The antibody Fv covered a strongly basic surface of a type II toxin-antitoxin RelE/ParE family toxin from Bacteroidota. Arginines and lysines projected from strands, loops and a helical stretch near the C terminus, beside a patch of nonpolar side chains.

Target sequence: MFFKRIDKAILSLEEEPRPIGCIKLKSSSNLYRIRVGAYRIVYLINDTLRSVDLRLVEHRKQAYNRK

Starting Fv: VH: QVQLVESGGGVVQPGRSLRLSCAASGFTFSEYDMHWVRQAPGKGLEWVALIEYDGRHKYYADSVKGRFTISRDNSKNTVYLQVNTLRAEDTALYYCARELFLEFSSSGNILDYWGQGTLVTVSS VL: QSVLTQPPSVSAAPGQMVTISCSGSSSDIEGNGVSWYQHLPGTAPKLLIYDNNRRASGIPDRFSGSKSGTSVTLGITGLQTGDEADYYCGTNEDSSDSPVFGGGTKLTVL

Predicted structure:
């Protein structure tokens, strides 16, 4: 159910890599974060190649359990 | 018209337990993550717990972990908070809140509708 | 004690404007969107702003939000006596992804 939504959202980033709600991470140029439901997604945008590279897909529970 | 109605609060002695309920209407309850947030007298808002839409994952503030249990019954459109081993510092107005769902967002835990709260007073 | 810092109170006359600040760590504030809530005592809290600057449904445009660096601001113009309330910012603690609120700001409309 939510897995299908996150898959579609991830695929849509290749067509629109800077949707409403994305945040550019200060520590790197073209590294971004966005939230889809309970997931945080960190990805790198290559504007020249028009591609995105997923660097992290983290569920809320993973962050909660880290502490 | 989204509506959340809390109940089950009361005056209890330390070490006792209560079960708080939140009845939801006006939306498809089974699609929304739900939260409990409390406010002690003269204090600010403090997040307490959250349960995901399907009940699979539950999350607690450190101050209540091990003592409180959040649950939901999607057939009854109700979220619960079992509050055990109550202490004086648990005295608060307890709110139920719905988390806004967005396809994309920059933050989680956006609480778009809240109830009026149910008061829990822990006194000897 | 809150990880998000707000002034304890602000005040202004009807018709004026105020701003309410919210600040926190770089990872919390710069890494996550911030929401603003209005709480009139005796009523349910109400979402005003989410994702730093997006108004919730039915919120008039005299309420606005902005973010600069590690500081987020709620702006209220055309103050009305009905705006007298407590205001809270909220976000996620970045490491645990847990909800956190600021300590609150009491707005008095004189």
């Amino acid at each position: 159910m939510f897995f299908k939504r996150i898959d579609k959202a991830i695929l849509s980033l290749e067509e629109e890599p800077r949707p409403i709600g994305c945040i550019k991470l200060k520590s790197s140029s073209n590294l971004y974060r966005i939230r889809v439901g309970a997931y945080r997604i960190v990805y790198l945008i290559n504007d020249t190649l028009r591609s995105v590279d997923l660097r992290l897909v983290e569920h809320r529970k993973q962050a909660y359990n880290r502490k | 018209q989204v509506q959340l109605v809390e109940s089950g609060g009361g005056v209890v002695q330390p070490g006792r337990s209560l079960r708080l309920s939140c009845a939801a209407s006006g939306f498809t309850f089974s699609e929304y993550d739900m939260h409990w947030v409390r406010q002690a007298p003269g204090k600010g808002l403090e997040w307490v717990a959250l349960i995901e839409y399907d009940g699979r994952h539950k999350y607690y503030a450190d101050s209540v972990k091990g003592r409180f249990t959040i649950s939901r019954d999607n057939s009854k459109n109700t979220v619960y908070l079992q509050v055990n081993t109550l202490r004086a510092e648990d005295t608060a107005l307890y709110y139920c809140a719905r988390e806004l769902f967005l396809e994309f967002s920059s933050s989680g835990n956006i609480l778009d509708y809240w109830g009026q709260g149910t008061l829990v007073t822990v006194s000897s | 004690q809150s990880v998000l810092t707000q002034p304890p109170s602000v005040s202004a006359a009807p018709g004026q404007m105020v701003t309410i600040s919210c600040s926190g760590s770089s990872s919390d504030i710069e890494g996550n969107g911030v929401s603003w809530y209005q709480h009139l005592p005796g009523t349910a809290p109400k979402l005003l702003i989410y994702d730093n600057n997006r108004r919730a449904s039915g919120i008039p445009d005299r309420f606005s939000g902005s973010k600069s660096g590690t500081s987020v601001t709620l702006g209220i113009t055309g103050l009305q006596t009905g705006d007298e309330a407590d205001y809270y910012c909220g976000t996620n603690e970045d490491s645990s992804d847990s909800p956190v609120f600021g300590g609150g700001t009491k707005l008095t409309v004189l």

All structures here were computed, so every effect on binding is a prediction rather than a measurement. Each chain is numbered sequentially. Antibody residues are marked VH or VL, and unmarked residues belong to the toxin. Each step was compared with the parent sequence, the best design up to that point.

## Step 1: VL Asp94

The change VL D94V replaced a CDR-L3 aspartate that formed salt bridges with Arg33 and Arg40 and a backbone hydrogen bond to Arg40. It was predicted to be severely damaging and was discarded. No reliable bound arrangement emerged, so new contacts could not be assigned. Valine probably failed because it left these arginines without their shared countercharge.

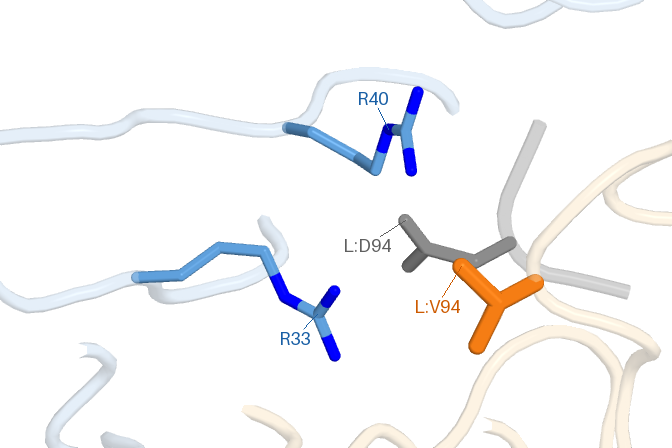
VL D94V beside Arg33 and Arg40, with the old side chain in gray, the new one in orange and target residues in blue. These views use one predicted model apiece and draw its polar contacts as dashes; the text follows the consensus of the predictions, so the two can differ.

## Step 2: VH His57

In CDR-H2, VH H57Y altered a residue lying against His59 and Lys61. The change was predicted to be advantageous and entered the parent sequence. Tyrosine kept the same partners, and its larger ring may have covered the histidine and the lysine's hydrocarbon stem more fully.

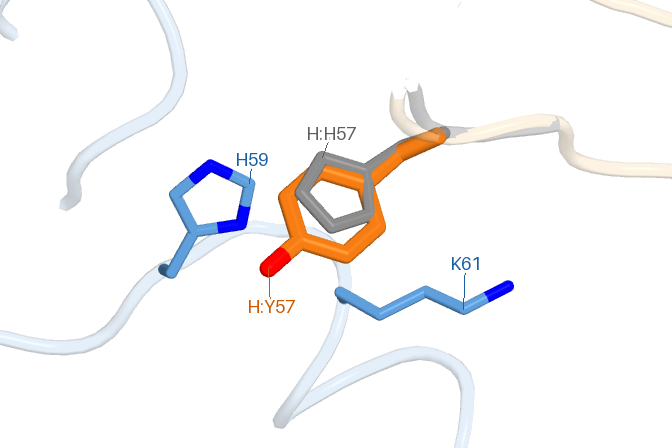
VH H57Y with His59 and Lys61.

## Step 3: VL Ser95

VL S95T added a methyl group to a serine whose backbone hydrogen-bonded to Arg66. The prediction was that this was tolerated, with no real gain, so the parent sequence stood. Threonine retained the bond, as might be expected of a main-chain contact. Elsewhere, VH Tyr53 left Phe2 and VH Phe104 left Leu13, at little apparent cost.

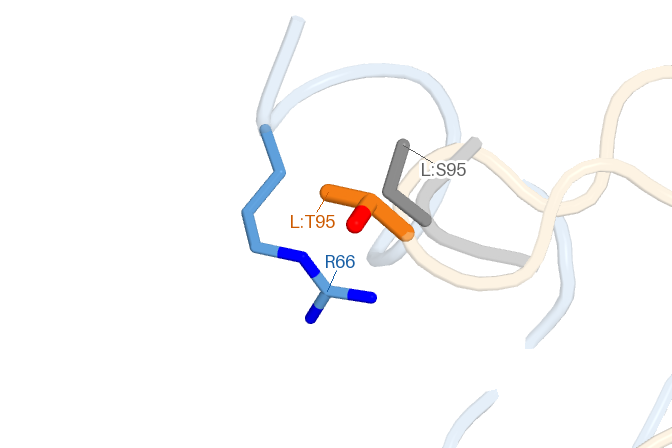
VL S95T with Arg66.

## Step 4: VH Glu103 and VL Gly31

VH E103L + VL G31L replaced a CDR-H3 glutamate that grazed Arg35 and Val36 and a CDR-L1 glycine whose backbone bonded to Arg33. Predicted to be advantageous, the pair was carried forward.

VL Leu31 kept the backbone bond and rested against Leu25, while VH Leu103 made only light contacts around Arg5, Ala9 and Arg35 to Gly37. VL Asn32 switched its hydrogen bond from Arg35 to Arg33. Added nonpolar contact may have helped, but neither leucine could be credited alone.

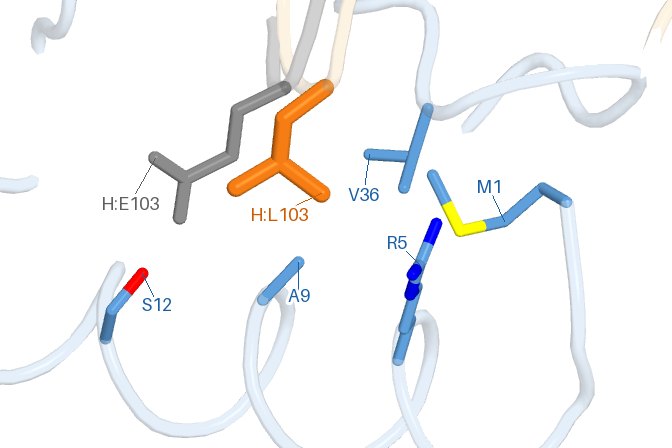
VH E103L with Met1, Arg5, Ala9, Ser12 and Val36.

## Step 5: VH Asp33, Tyr57 and Ser107

Next came VH D33I + Y57N + S107Y. VH Asp33 in CDR-H1 had paired with Arg60, VH Tyr57 had covered His59 and Lys61, and VH Ser107 had brushed Arg35. The combination was predicted to be highly damaging and was dropped.

VH Ile33 and VH Asn57 scarcely reached their partners. VH Tyr107 met Ile23 and VL Asp97 gained a salt bridge to Arg60, but these gains apparently could not offset losing both an acid and an aromatic ring.

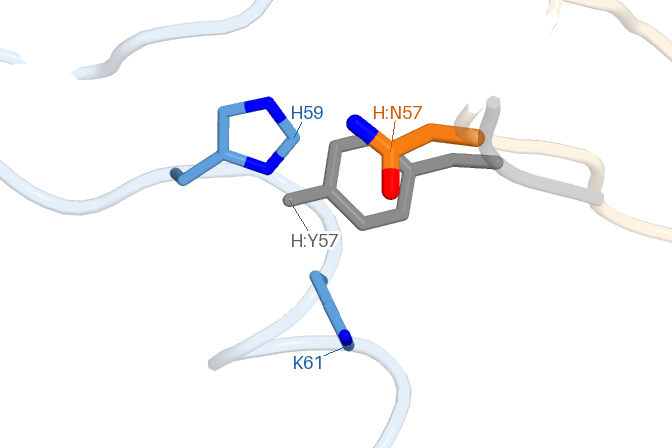
VH Y57N with His59 and Lys61.

## Step 6: VH Leu103 and VL Ser96

VH L103E + VL S96Y restored the glutamate at a lightly engaged position and enlarged a serine that skimmed Arg60, Ala63, Tyr64 and Lys67. These changes were predicted to be tolerated, leaving the parent sequence in place.

VL Tyr96 lay against Arg66 and Lys67, and VH Glu103 remained peripheral. VL Asn32 lost its bond to Arg33, and VL Asp97 its salt bridge to Arg40. Gains and losses may have cancelled.

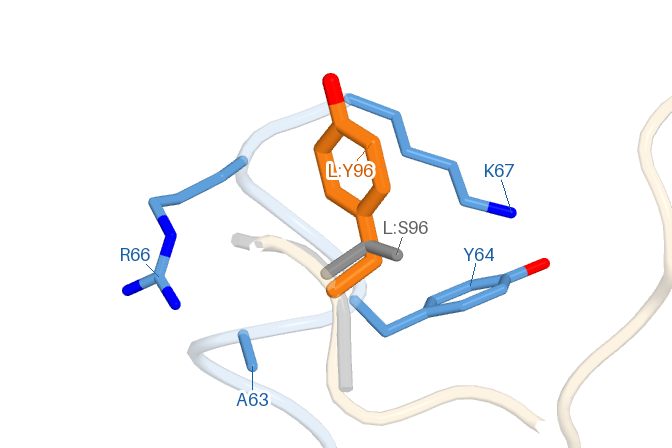
VL S96Y with Ala63, Tyr64, Arg66 and Lys67.

## Step 7: VH Asp33 and Leu103

VH D33I + L103W exchanged the aspartate paired with Arg60 and the leucine loosely adjoining Arg5, Ala9 and Val36. The result was predicted to be damaging, and neither change was kept.

Tryptophan reached Arg5 and Lys8, but isoleucine made little contact with Arg60, and VH Glu52 also lost its salt bridge there. Both designs containing VH D33I thus fell behind, suggesting that Arg60 needed this acid, although the change was never tested alone.

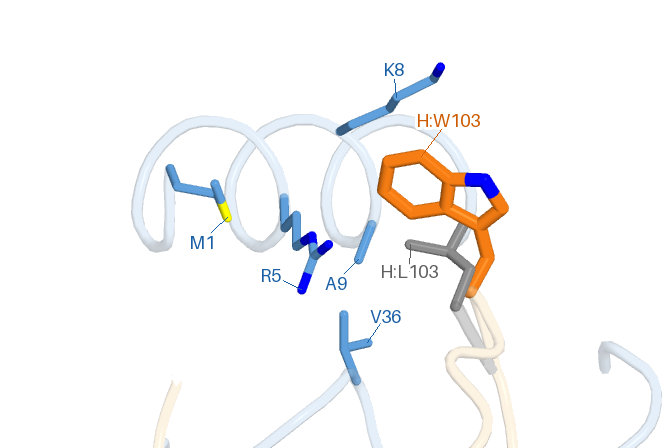
VH L103W with Met1, Arg5, Lys8, Ala9 and Val36.

## Step 8: VH Tyr53, VH Tyr57 and VL Ser95

VH Y53K + VH Y57F + VL S95R affected residues touching, respectively, Phe2, the His59 and Lys61 pair, and Arg66. The set was predicted to be tolerated but did not displace the parent sequence.

VH Phe57 preserved the packing, implying that the ring mattered more than the hydroxyl. VH Lys53 approached the like charge of Arg5. VL Arg95 did the same at Arg66, but added packing and a hydrogen bond to that residue's backbone, perhaps balancing the repulsion.

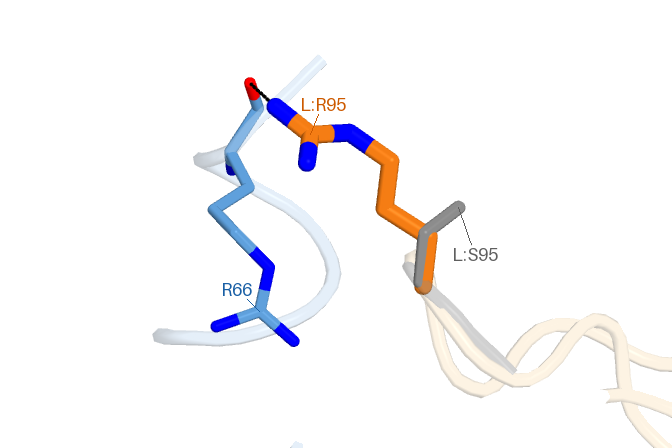
VL S95R with Arg66.

## Step 9: VH Tyr32, VH Glu52 and VL Ser96

In VH Y32N + VH E52D + VL S96Y, the original tyrosine had no persistent target contact, the glutamate paired with Arg60, and the serine lightly touched the C-terminal region. Together the changes were predicted to be advantageous, and all joined the parent sequence.

VH Asp52 kept the salt bridge with a shorter side chain, VL Tyr96 lay along Arg66 and Lys67, and VH Asn32 stayed clear of the target. VH Leu102 gained a main-chain hydrogen bond with Gly37, while VH Ser106 lost one with Gly21. Because VL S96Y had also appeared in a neutral step, the gain could not be assigned to it alone.

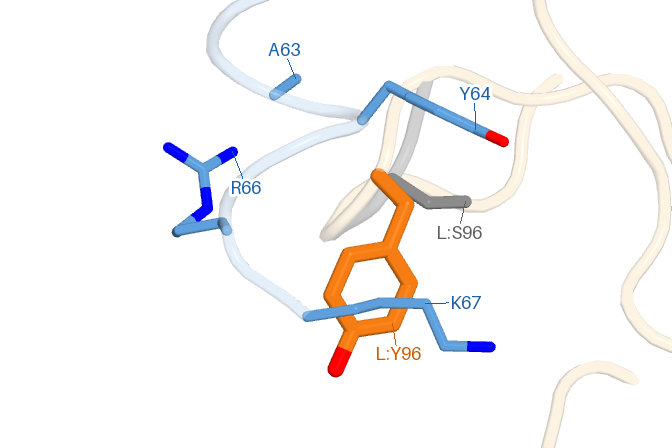
VL S96Y with Ala63, Tyr64, Arg66 and Lys67.

## Step 10: VH Phe101

VH F101N put a small amide in place of a CDR-H3 ring resting on Arg5 and Gly37. This was predicted to be damaging and was not retained. Asparagine hydrogen-bonded to Arg5, but the packing disappeared, as did the bond between VH Leu102 and Gly37. A polar contact seemed a poor substitute for a broad, flat surface.

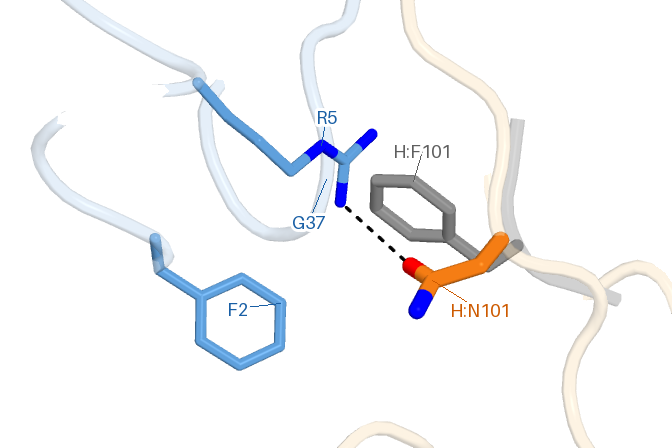
VH F101N with Phe2, Arg5 and Gly37.

## Step 11: VH Phe101

VH F101L replaced the same ring, on Arg5 and Gly37, with a branched aliphatic group. Leucine was predicted to be severely damaging, so phenylalanine stayed.

The new side chain reached Arg5 but not Gly37. More distant salt bridges, from VH Asp52 to Arg60 and VH Asp62 to Lys67, also disappeared. Hydrophobicity alone was apparently insufficient, and the ring's shape may have helped seat the whole Fv.

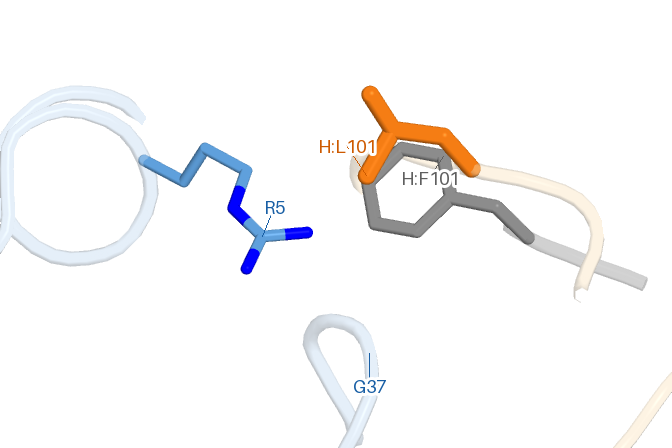
VH F101L with Arg5 and Gly37.

## Step 12: VH Leu103, VH Ser106 and VL Tyr96

VH L103R + VH S106G + VL Y96R changed a leucine grazing Arg35 to Gly37, a serine against Gly21 and Ile23, and the tyrosine on Arg66 and Lys67. The set was predicted to be strongly damaging and was rejected.

VH Arg103 made only glancing contacts, VH Gly106 traded packing for a main-chain bond with Gly21, and VL Arg96 shifted to Tyr64. The salt bridges of VH Asp52 and VH Asp62 were lost. Extra positive charge on a basic surface could have contributed, as could the glycine.

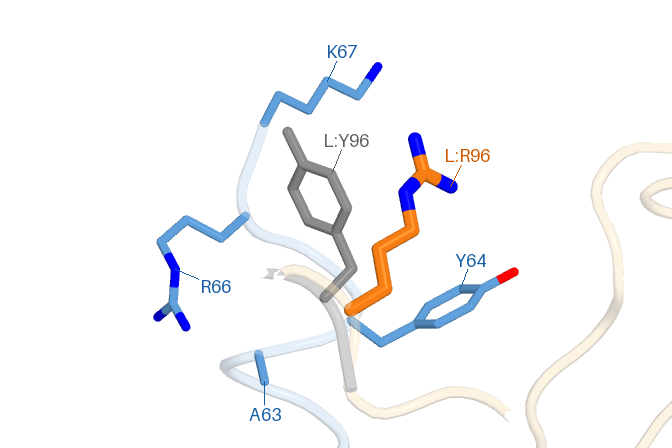
VL Y96R with Ala63, Tyr64, Arg66 and Lys67.

## Step 13: VH Tyr53, Tyr57 and Tyr59

VH Y53W + Y57L + Y59K replaced the CDR-H2 tyrosines. The first touched Met1 and the second His59 and Lys61. The third lay across Arg60, Lys61 and Tyr64 and hydrogen-bonded to the Lys61 backbone. The changes were predicted to be very damaging, and the tyrosines remained.

VH Trp53 met Phe2, VH Leu57 moved onto Arg60, Lys61 and Tyr64, and VH Lys59 retained only Tyr64. VH Asp52 and VH Asp62 again lost their salt bridges. Stripping aromatic cover from this basic helix while adding a lysine was a plausible cause.

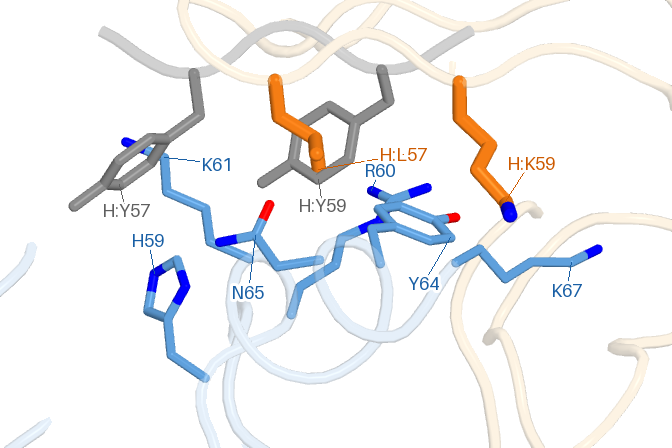
VH Y59K + Y57L with His59, Arg60, Lys61, Tyr64, Asn65 and Lys67.

## Step 14: VH Ser107, VL Asn32 and VL Arg54

VH S107E + VL N32Q + VL R54Y altered a serine near Arg35, an asparagine hydrogen-bonded to Arg33 and a CDR-L2 arginine against Ile20. Predicted to be severely damaging, the combination was set aside.

VL Tyr54 still touched Ile20, but VL Gln32 had no stable partner. VH Glu107 bonded to Arg35 through the backbone without forming a salt bridge. The lost asparagine bond may have mattered, though the contacts did not explain so large a decline.

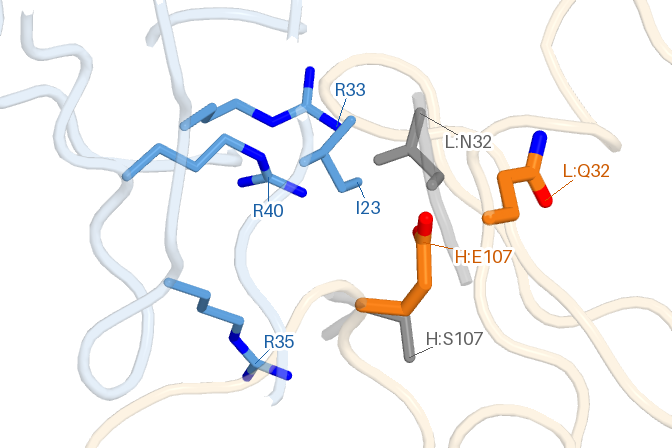
VL N32Q + VH S107E with Ile23, Arg33, Arg35 and Arg40.

## Step 15: VH Ser106

VH S106G removed the small side chain lying against Gly21 and Ile23. Even alone, this change was predicted to be highly damaging, so serine was kept.

Glycine made backbone hydrogen bonds with Gly21 and Arg35 but lost the packing, and VL Tyr96 and VL Asp97 lost packing of their own. Greater flexibility in CDR-H3 may have unsettled the interface. This change could also have accounted for much of the decline in step 12.

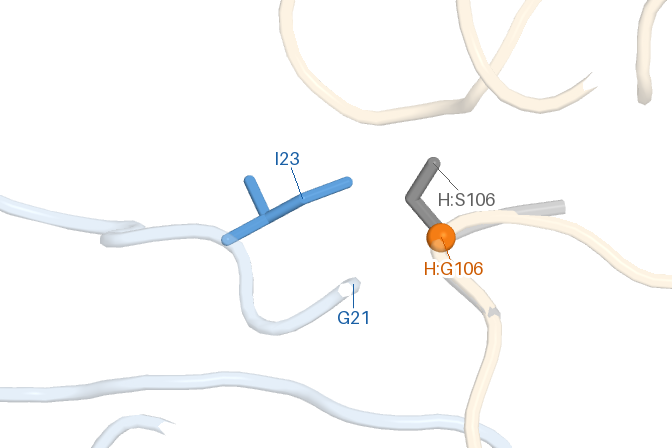
VH S106G with Gly21 and Ile23.

## Step 16: VH Tyr57 and VL Tyr96

VH Y57D + VL Y96S replaced the rings on His59 and Lys61 and on Arg66 and Lys67. The pair was predicted to be damaging and was not adopted.

VH Asp57 touched only Lys61, without a salt bridge. VL Ser96 kept contact with Lys67 and gained a main-chain bond with Tyr64, but lost Arg66. Smaller polar residues apparently could not replace the aromatic packing, even when one carried a complementary charge.

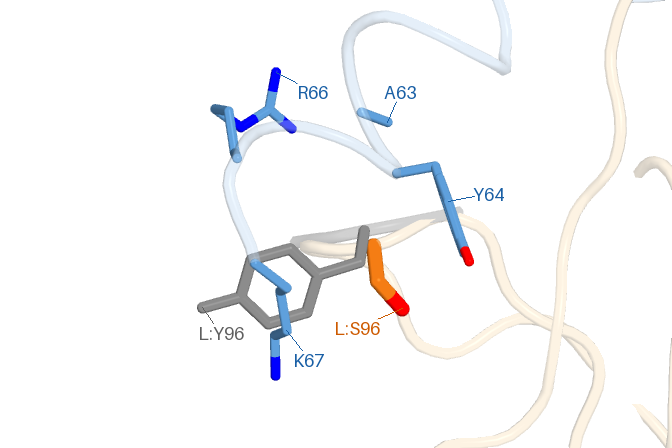
VL Y96S with Ala63, Tyr64, Arg66 and Lys67.

## What the predictions favored

The best design came from step 9 and carried VH Y32N + E52D + H57Y + E103L and VL G31L + S96Y. It was predicted to be greatly improved over the starting Fv, with a confidently modeled interface.

Final Fv: VH: QVQLVESGGGVVQPGRSLRLSCAASGFTFSENDMHWVRQAPGKGLEWVALIDYDGRYKYYADSVKGRFTISRDNSKNTVYLQVNTLRAEDTALYYCARELFLLFSSSGNILDYWGQGTLVTVSS VL: QSVLTQPPSVSAAPGQMVTISCSGSSSDIELNGVSWYQHLPGTAPKLLIYDNNRRASGIPDRFSGSKSGTSVTLGITGLQTGDEADYYCGTNEDSYDSPVFGGGTKLTVL

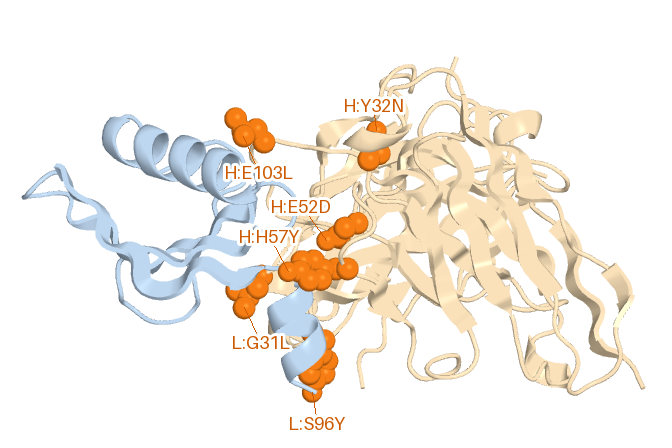
The final complex, with the target in pale blue, the Fv in pale orange and side chains that differ from the start as orange spheres.

The predictions favored acids placed to pair with particular arginines. VL Asp94 served Arg33 and Arg40, VL Asp97 served Arg35, and VH Asp33, Asp52 and Glu99 converged on Arg60. They also favored aromatic rings against the basic side chains: VH Phe101 at Arg5, VH Tyr57 and Tyr59 around Lys61 and, less certainly, VL Tyr96 at Arg66 and Lys67. CDR-H3 supplied close packing, with VH Ser106 against Gly21 and Ile23 and the untested VH Phe104 on Ala9, Pro19, Ile34 and Val36.

VL position 95, bonded through its backbone, appeared permissive. The predictions argued against removing the paired acids, replacing VH Phe101 or the rings around Lys61 with nonaromatic residues, and placing glycine at VH position 106. Added positive charge never appeared in an improved design, and added acids that formed no salt bridge showed no predicted benefit.